# Designing a minibinder for the Disabled homolog 2 PID domain

The target is the PID domain of human Disabled homolog 2, an adaptor protein in endocytosis. The site spans a strand, a neighbouring helix and nearby loops.

Target sequence: GDGVKYKAKLIGIDDVPDARGDKMSQDSMMKLKGMAAAGRSQGQHKQRIWVNISLSGIKIIDEKTGVIEHEHPVNKISFIARDVTDNRAFGYVCGGEGQHQFFAIKTGQQAEPLVVDLKDLFQVIYNVKKKEEEKKKIEEASKAVENGSEAL

The starting 71-residue minibinder: EEEFRLDDDNPYEFRFRHKGPDGREQEATVRIIRLDDNIIAEYFSSDDSLALARFASEEEAREFLAELRAQ

The predicted pose of the binder on its target:
Amino acid sequence: GDGVKYKAKLIGIDDVPDARGDKMSQDSMMKLKGMAAAGRSQGQHKQRIWVNISLSGIKIIDEKTGVIEHEHPVNKISFIARDVTDNRAFGYVCGGEGQHQFFAIKTGQQAEPLVVDLKDLFQVIYNVKKKEEEKKKIEEASKAVENGSEAL
Amino acid sequence: EEEFRLDDDNPYEFRFRHKGPDGREQEATVRIIRLDDNIIAEYFSSDDSLALARFASEEEAREFLAELRAQ
């Protein structure tokens, strides 16, 4: 399997107006937690999931069935934040222009290592892309020099 | 107040006060790193709060920072 899996529960998914924002994200988290509490009083429980973090981005996997129910590539994730009121919660904003969704996650352990893993993932992906672009620039510059030297 | 400029070798770091989600005034530190066409901002609000923002352009990053500073 690719990446690292974290045991978690899905608090909820909320449509949000912007790709980024602390206040927007915290407001959505509180809204979703309130809806989850109301559902609990009606006998509903948060869905148990695995959160898989890999070079492919974030996958939300149903714990019972193993089905990947949501898959968000890194380039569709625009904001990630811990819940300032709950060390075992974080969320992220995903989607394209005009279709942003906030996913609220309750983690089995502290959320900070998971958020740090996401930071490291972004850095690894961008470092690989940067190295590839540097190699292409060096190859193009070397070819230009060779062509200039061969002009006679 | 200095206008920030993104540089491959010199990440920008800003410190400023803003109201957090709970309404309390907090200090935030924002570090901005440019990677090719992508700009990543890490920021900490108070102790160990951590949020990550990904931007597609320098203009988007400037707008986000302006909004944070206005809080």
């Amino acid at each position: 399997g690719d990446g690292v899996k974290y045991k978690a529960k899905l608090i909820g998914i909320d449509d949000v107006p912007d790709a980024r924002g602390d206040k927007m994200s915290q407001d959505s988290m509180m809204k979703l937690k309130g809806m989850a509490a109301a559902g609990r009083s009606q006998g509903q429980h948060k869905q148990r999931i695995w959160v898989n973090i890999s070079l492919s981005g974030i996958k939300i996997i149903d714990e019972k069935t193993g089905v990947i129910e949501h898959e968000h590539p890194v380039n569709k994730i625009s904001f990630i934040a811990r819940d300032v009121t709950d060390n075992r919660a974080f969320g992220y904003v995903c989607g394209g222009e005009g279709q942003h969704q906030f996913f609220a996650i309750k983690t089995g352990q502290q959320a900070e290592p998971l958020v740090v893993d996401l930071k490291d993932l972004f850095q690894v992906i961008y470092n690989v892309k940067k190295k590839e672009e540097e190699k292409k620039k060096i190859e193009e510059a070397s070819k230009a020099v060779e062509n200039g030297s061969e002009a006679l | 107040e200095e206008e920030f400029r993104l540089d491959d070798d010199n990440p920008y770091e800003f410190r400023f006060r803003h109201k957090g989600p709970d309404g309390r005034e907090q200090e935030a530190t924002v570090r901005i790193i440019r990677l090719d066409d992508n700009i990543i901002a890490e920021y900490f609000s108070s102790d160990d709060s951590l949020a990550l923002a990904r931007f597609a352009s320098e203009e988007e990053a400037r707008e986000f920072l302006a909004e944070l500073r206005a809080q």

Every structure and outcome here is a model's prediction, not an experimental result.

The binder's fourth strand pairs backbone to backbone with target Ser78, Ile80 and Arg82. Each variant is built on, and compared with, the best design so far, called the template.

## The pairing strand and the sheet beside it

Does F55Y improve binding, or is it a liability? It's a predicted liability. Binder Phe55, on the fourth strand, rests against target Arg20. Tyrosine adds only a hydroxyl, yet the variant cannot be placed reliably, suggesting that polarity is unwelcome here.

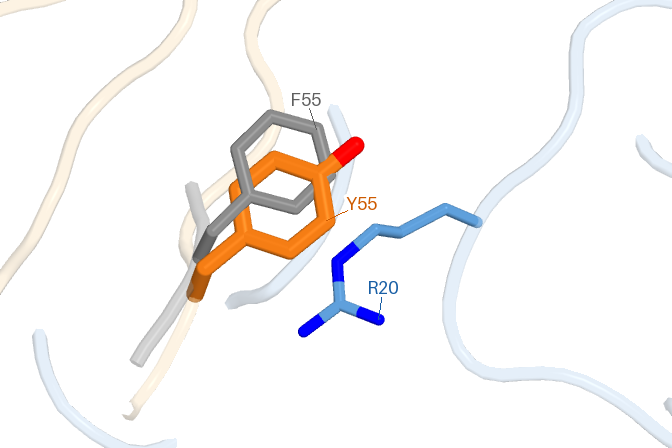
F55Y beside target Arg20, with the old side chain gray, the new one orange and the target blue. Only one of the repeated predictions is pictured each time, with dashes for its possible hydrogen bonds; the description keeps to bonds found in a majority of the models.

Is the L35W variant worse at binding than the template? No, they're predicted to be comparable. Binder Leu35, on the second strand, touches target Tyr126. The tryptophan variant's placement is uncertain, so what the larger ring does is unclear. Leucine stays.

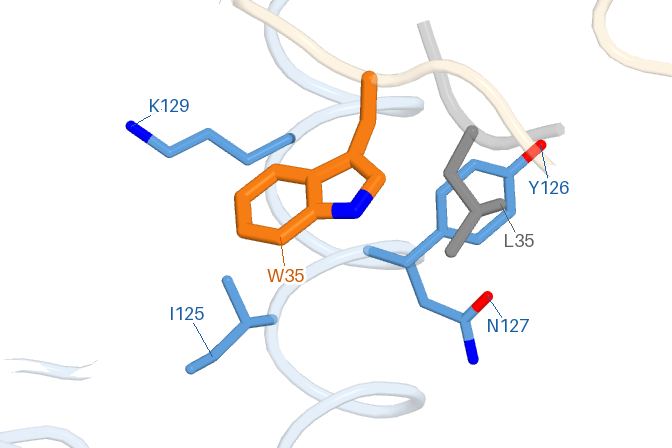
L35W near target Ile125, Tyr126, Asn127 and Lys129.

Does the variant with L35R, N38I and S49L lose affinity? No, it gains a great deal of predicted affinity and becomes the template. Binder Arg35 keeps the contact with target Tyr126, and Ile38 on the third strand joins it, where asparagine had no steady partner. Binder Ser49 only grazed target Val84, whereas Leu49 lies against target Lys119 and hydrogen-bonds through its backbone to Arg82.

Added nonpolar contact plausibly helps, though no single change can take the credit. The gain comes even as binder Pro21 leaves target Gln26 and binder Tyr43 loses its hydrogen bond to target Asp22.

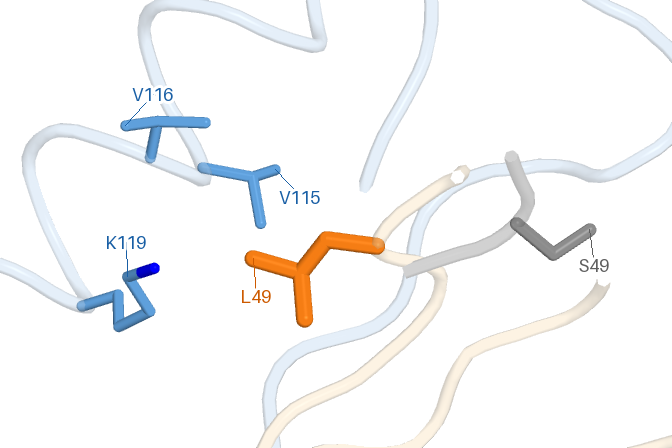
S49L near target Val115, Val116 and Lys119, with the old binder overlaid on the new pose.

How do A51M, A53M and R54H affect the favourability of binding? It is essentially unaffected in the model, so none is kept. Along the pairing strand, binder Met51 adds target Asp22 to alanine's contacts with Phe79 and Ala81, while binder Met53 keeps Phe79 but loses Arg20. Binder His54 preserves arginine's backbone bonds and gains hydrogen bonds to the backbone of target Val74 and Ile77, but leaves Phe122. Gains and losses may cancel.

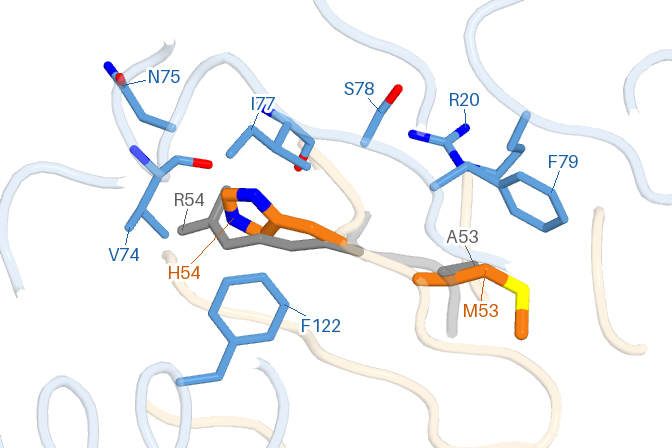
R54H and A53M with target residues including Val74, Ile77, Ser78 and Phe79.

Does D48S weaken or strengthen the binder's grip? It slightly strengthens the predicted grip and joins the template. Binder Asp48, on the fourth strand, sat near the similarly negative target Glu112. The small, neutral serine hydrogen-bonds to both Glu112 and target Arg82, which may offer a marginal advantage.

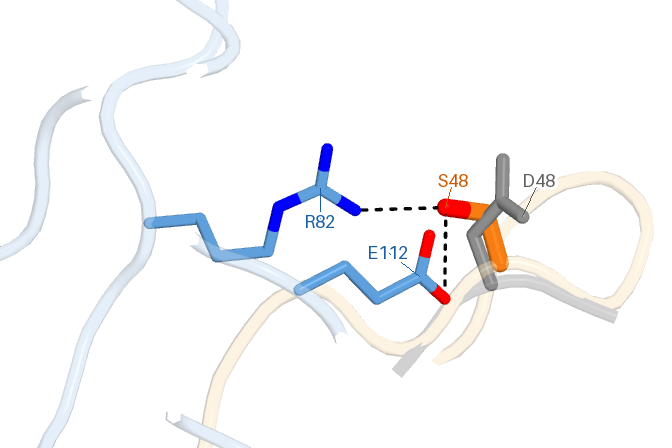
D48S with target Arg82 and Glu112.

## Around target Tyr126 and Phe79

Do R35Q, I38T and A51Q compromise binding? Yes, predicted binding suffers badly. In the template, binder Ile38 touches target Tyr126, binder Ala51 sits against target Phe79 and Ala81, and binder Arg35 has no steady partner. The variant has no dependable pose. Putting polar groups at two nonpolar contacts may be responsible, but the effects cannot be separated.

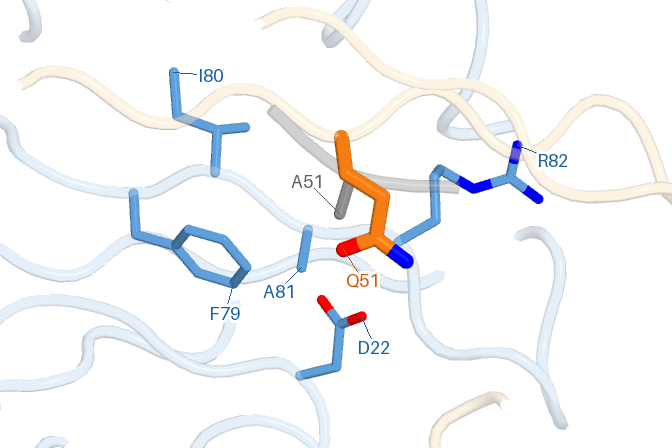
A51Q among target Asp22, Phe79, Ile80, Ala81 and Arg82.

Do T29V, R35Q and I38V improve binding, or are they a liability? Together they're a liability in the model. Binder position 29 makes no steady contact before or after. Binder Gln35 gains packing and a hydrogen bond with target Tyr126, but the shorter Val38 loses that ring, and binder Tyr43 leaves target Phe79. The lost packing may outweigh the additions.

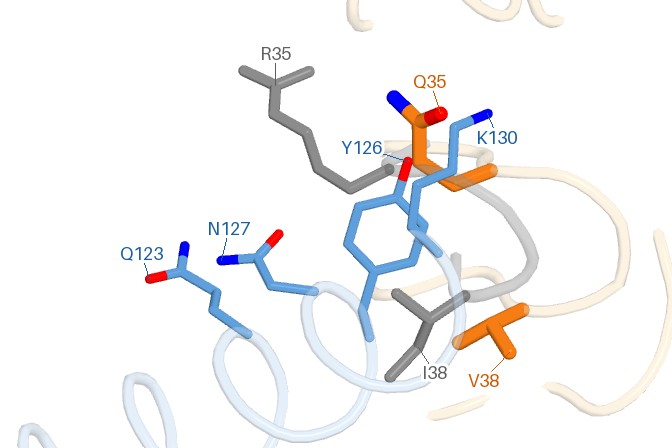
R35Q and I38V near target Gln123, Tyr126, Asn127 and Lys130.

## The binder's loops

Is the D36K variant worse at binding than the template? No, their computed binding is similar. Binder Asp36 had no steady partner, while lysine forms a salt bridge with target Glu133. Such bridges often add little when water competes for the charges, which may apply here. Aspartate stays.

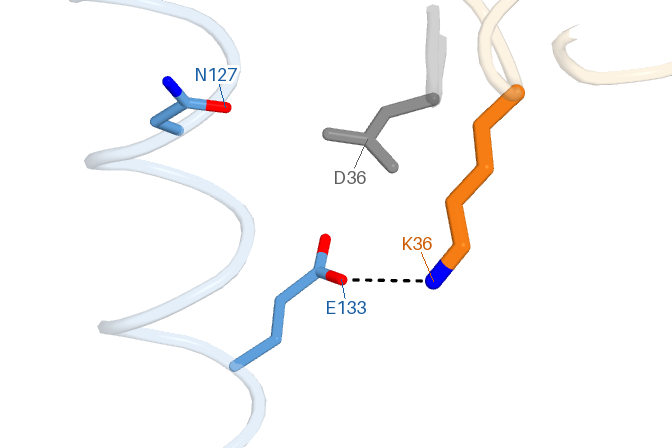
D36K with target Asn127 and Glu133.

Does the P21M variant lose affinity? No, predicted affinity is preserved. Binder Pro21 touches target Val84, and methionine touches the adjacent Thr85 instead. It looks like an even trade, and the template is unchanged.

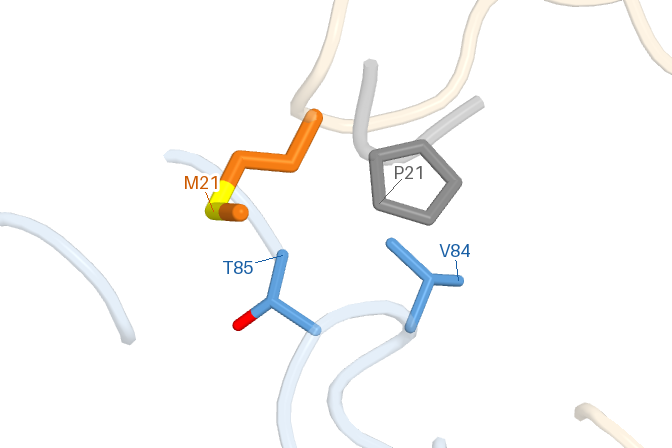
P21M beside target Val84 and Thr85.

## Charges near target Arg20, Asp22 and Glu112

How does E60R affect the favourability of binding? It goes down in the model. Glu60, on the binder's helix, forms a salt bridge with target Arg20, which the new arginine hardly reaches. Binder Tyr43 and Ala51 also lose contact with target Phe79. Replacing an attractive charge with a repulsive one is the likely cause.

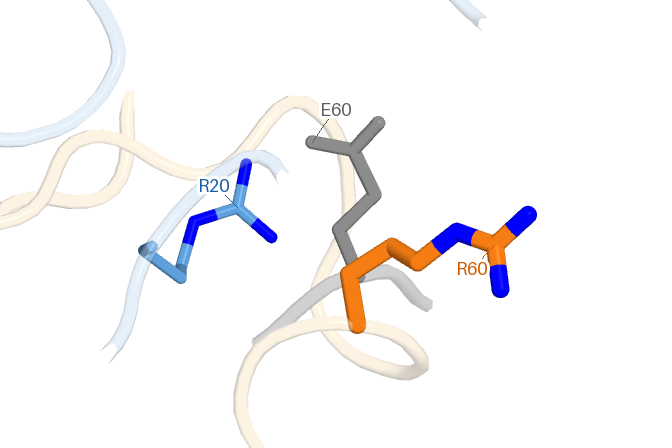
E60R with target Arg20.

Does Y43E weaken or strengthen the grip? It strengthens the predicted grip and is carried forward. Binder Tyr43, on the third strand, lay against target Asp22 and Phe79. Glutamate gives up that packing and puts a negative charge near Asp22. Both would ordinarily be unfavourable, so the contacts do not explain the gain.

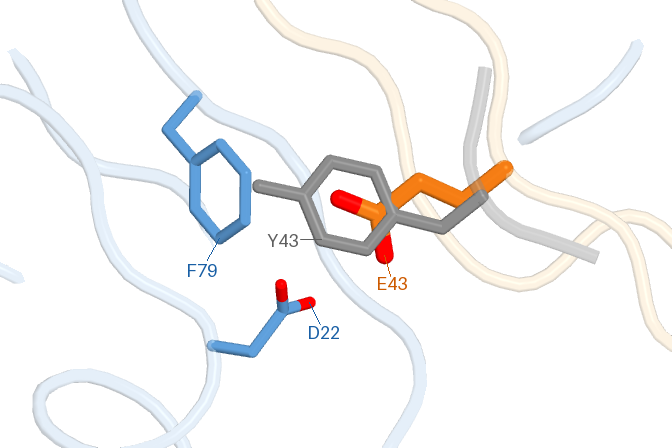
Y43E near target Asp22 and Phe79.

Does the reversal S48D compromise binding? No, predicted binding is intact, and serine stays in the template. Binder Asp48 gives up serine's hydrogen bonds to target Arg82 and Glu112 and again sits near Glu112's like charge. New contacts from binder Asp9 and Ile33 to target Tyr126 may compensate, or serine's advantage may simply be too small to show consistently.

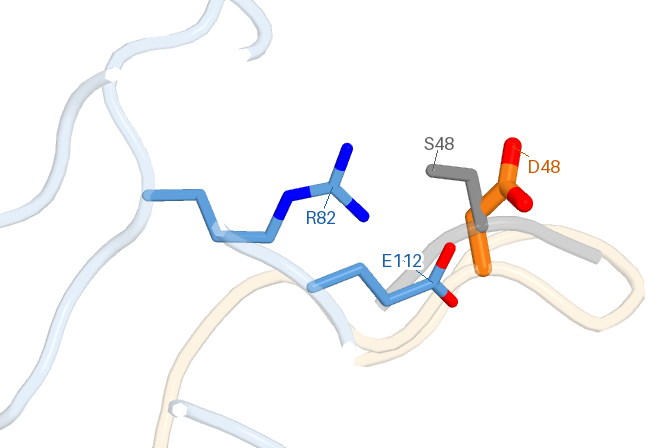
S48D with target Arg82 and Glu112.

## The pairing strand and the periphery

Do R35N, S48I and F55Y improve binding, or are they a liability? They're a large predicted liability. In the template, these binder positions meet target Tyr126, the Arg82 and Glu112 pair, and Arg20, respectively. The variant yields no trustworthy pose. F55Y is harmful alone in an earlier template and probably contributes, but the other changes may add to the damage.

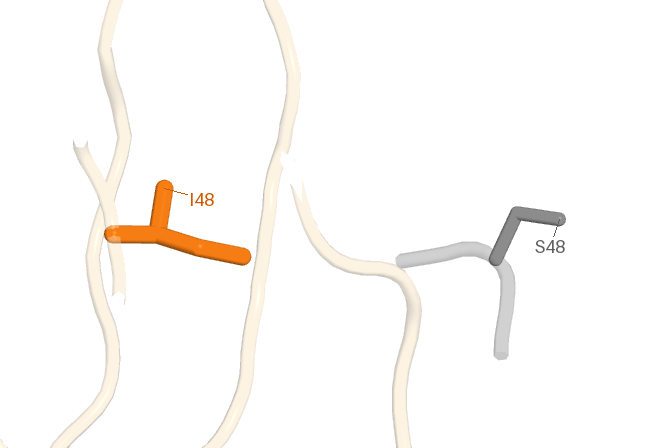
S48I, with the old binder overlaid on the new pose and no target residue close enough to draw.

Is the N10V variant worse at binding than the template? No, they're expected to bind about equally, and the change is not kept. Neither asparagine nor valine at this binder loop position steadily touches the target, which likely explains the indifference.

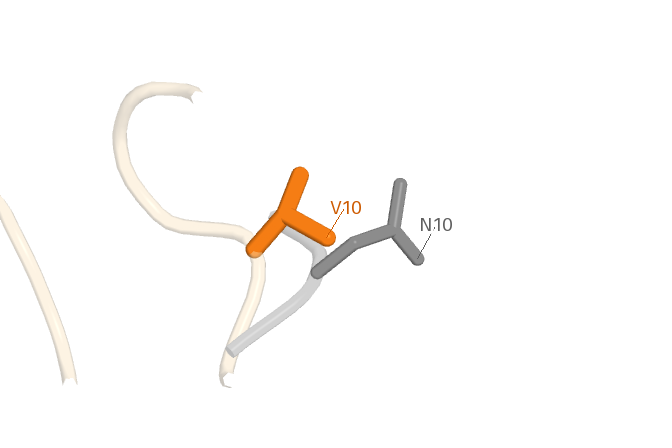
N10V, with no target residue near enough to show.

Does the variant with L52W, R54S and F64Y lose affinity? No, computed affinity holds, and the template stands. Binder Trp52 keeps leucine's contacts with target Ile80, Lys119 and Phe122 but loses Val115 and Leu118. Binder Ser54 trades packing against target Asn75 for a hydrogen bond to the backbone of Ile77. Binder Tyr64 touches target Arg20 and Phe79, as phenylalanine did. The strand's backbone pairing survives, which may explain the tolerance.

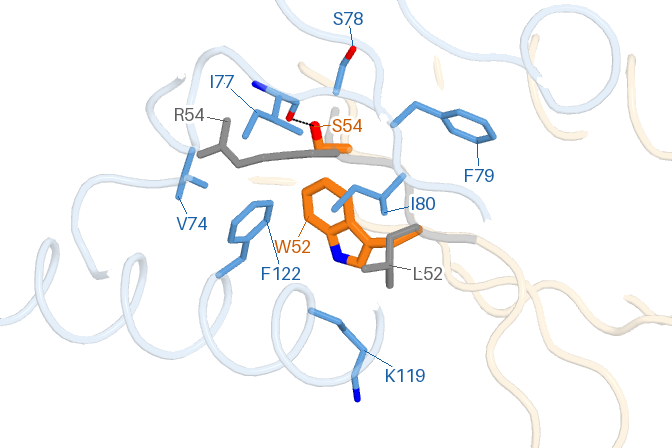
L52W and R54S with target residues including Ile77, Ser78, Ile80, Lys119 and Phe122.

How does F55E affect the favourability of binding? It falls sharply in the model. Binder Phe55 rests against target Arg20, and although glutamate could in principle pair with that charge, no reliable pose emerges. Together with the tyrosine result, this suggests a need for a nonpolar ring, whether for the contact or for the binder's own fold.

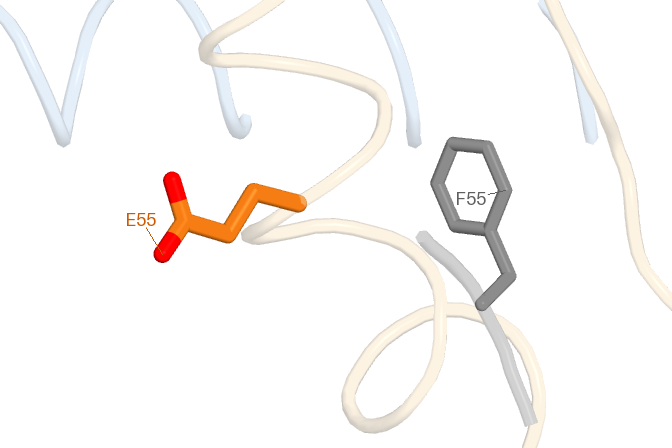
F55E, with the old binder overlaid on the new pose and no target residue within drawing range.

## What this target wants

The best design carries L35R, N38I, Y43E, D48S and S49L. It is predicted to bind far better than the starting design, with moderate confidence in the modelled interface.

Final sequence: EEEFRLDDDNPYEFRFRHKGPDGREQEATVRIIRRDDIIIAEEFSSDSLLALARFASEEEAREFLAELRAQ

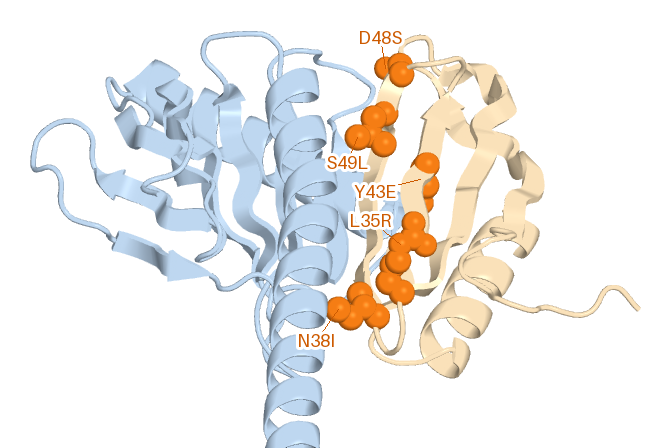
The final complex, with the target pale blue, the binder pale orange and the changed side chains as orange spheres.

The predictions favor a binder strand paired with target Ser78, Ile80 and Arg82, backed by nonpolar side chains. Binder Leu49, Leu52 and Ile40 cover the target helix from Val115 to Phe122, while binder Ala51, Ala53 and Phe64 meet target Phe79. Binder Arg35, Ile38 and Leu49 are best kept as a set, since they bring the largest gain together, although Ile38 has no steady contact in the final model.

Around target Arg20, they favor phenylalanine at binder position 55 and a negative charge at 60. Glutamate is preferred at binder position 43 for unclear reasons, and serine has at most a slight edge at 48. Binder positions 51 to 54 tolerate some grouped changes in size with their backbone pairing intact, and the loop changes tried bring no benefit.

The predictions argue against polar replacements for binder Phe55, a positive charge facing target Arg20, and combinations that shrink binder Ile38 or make it and Ala51 polar.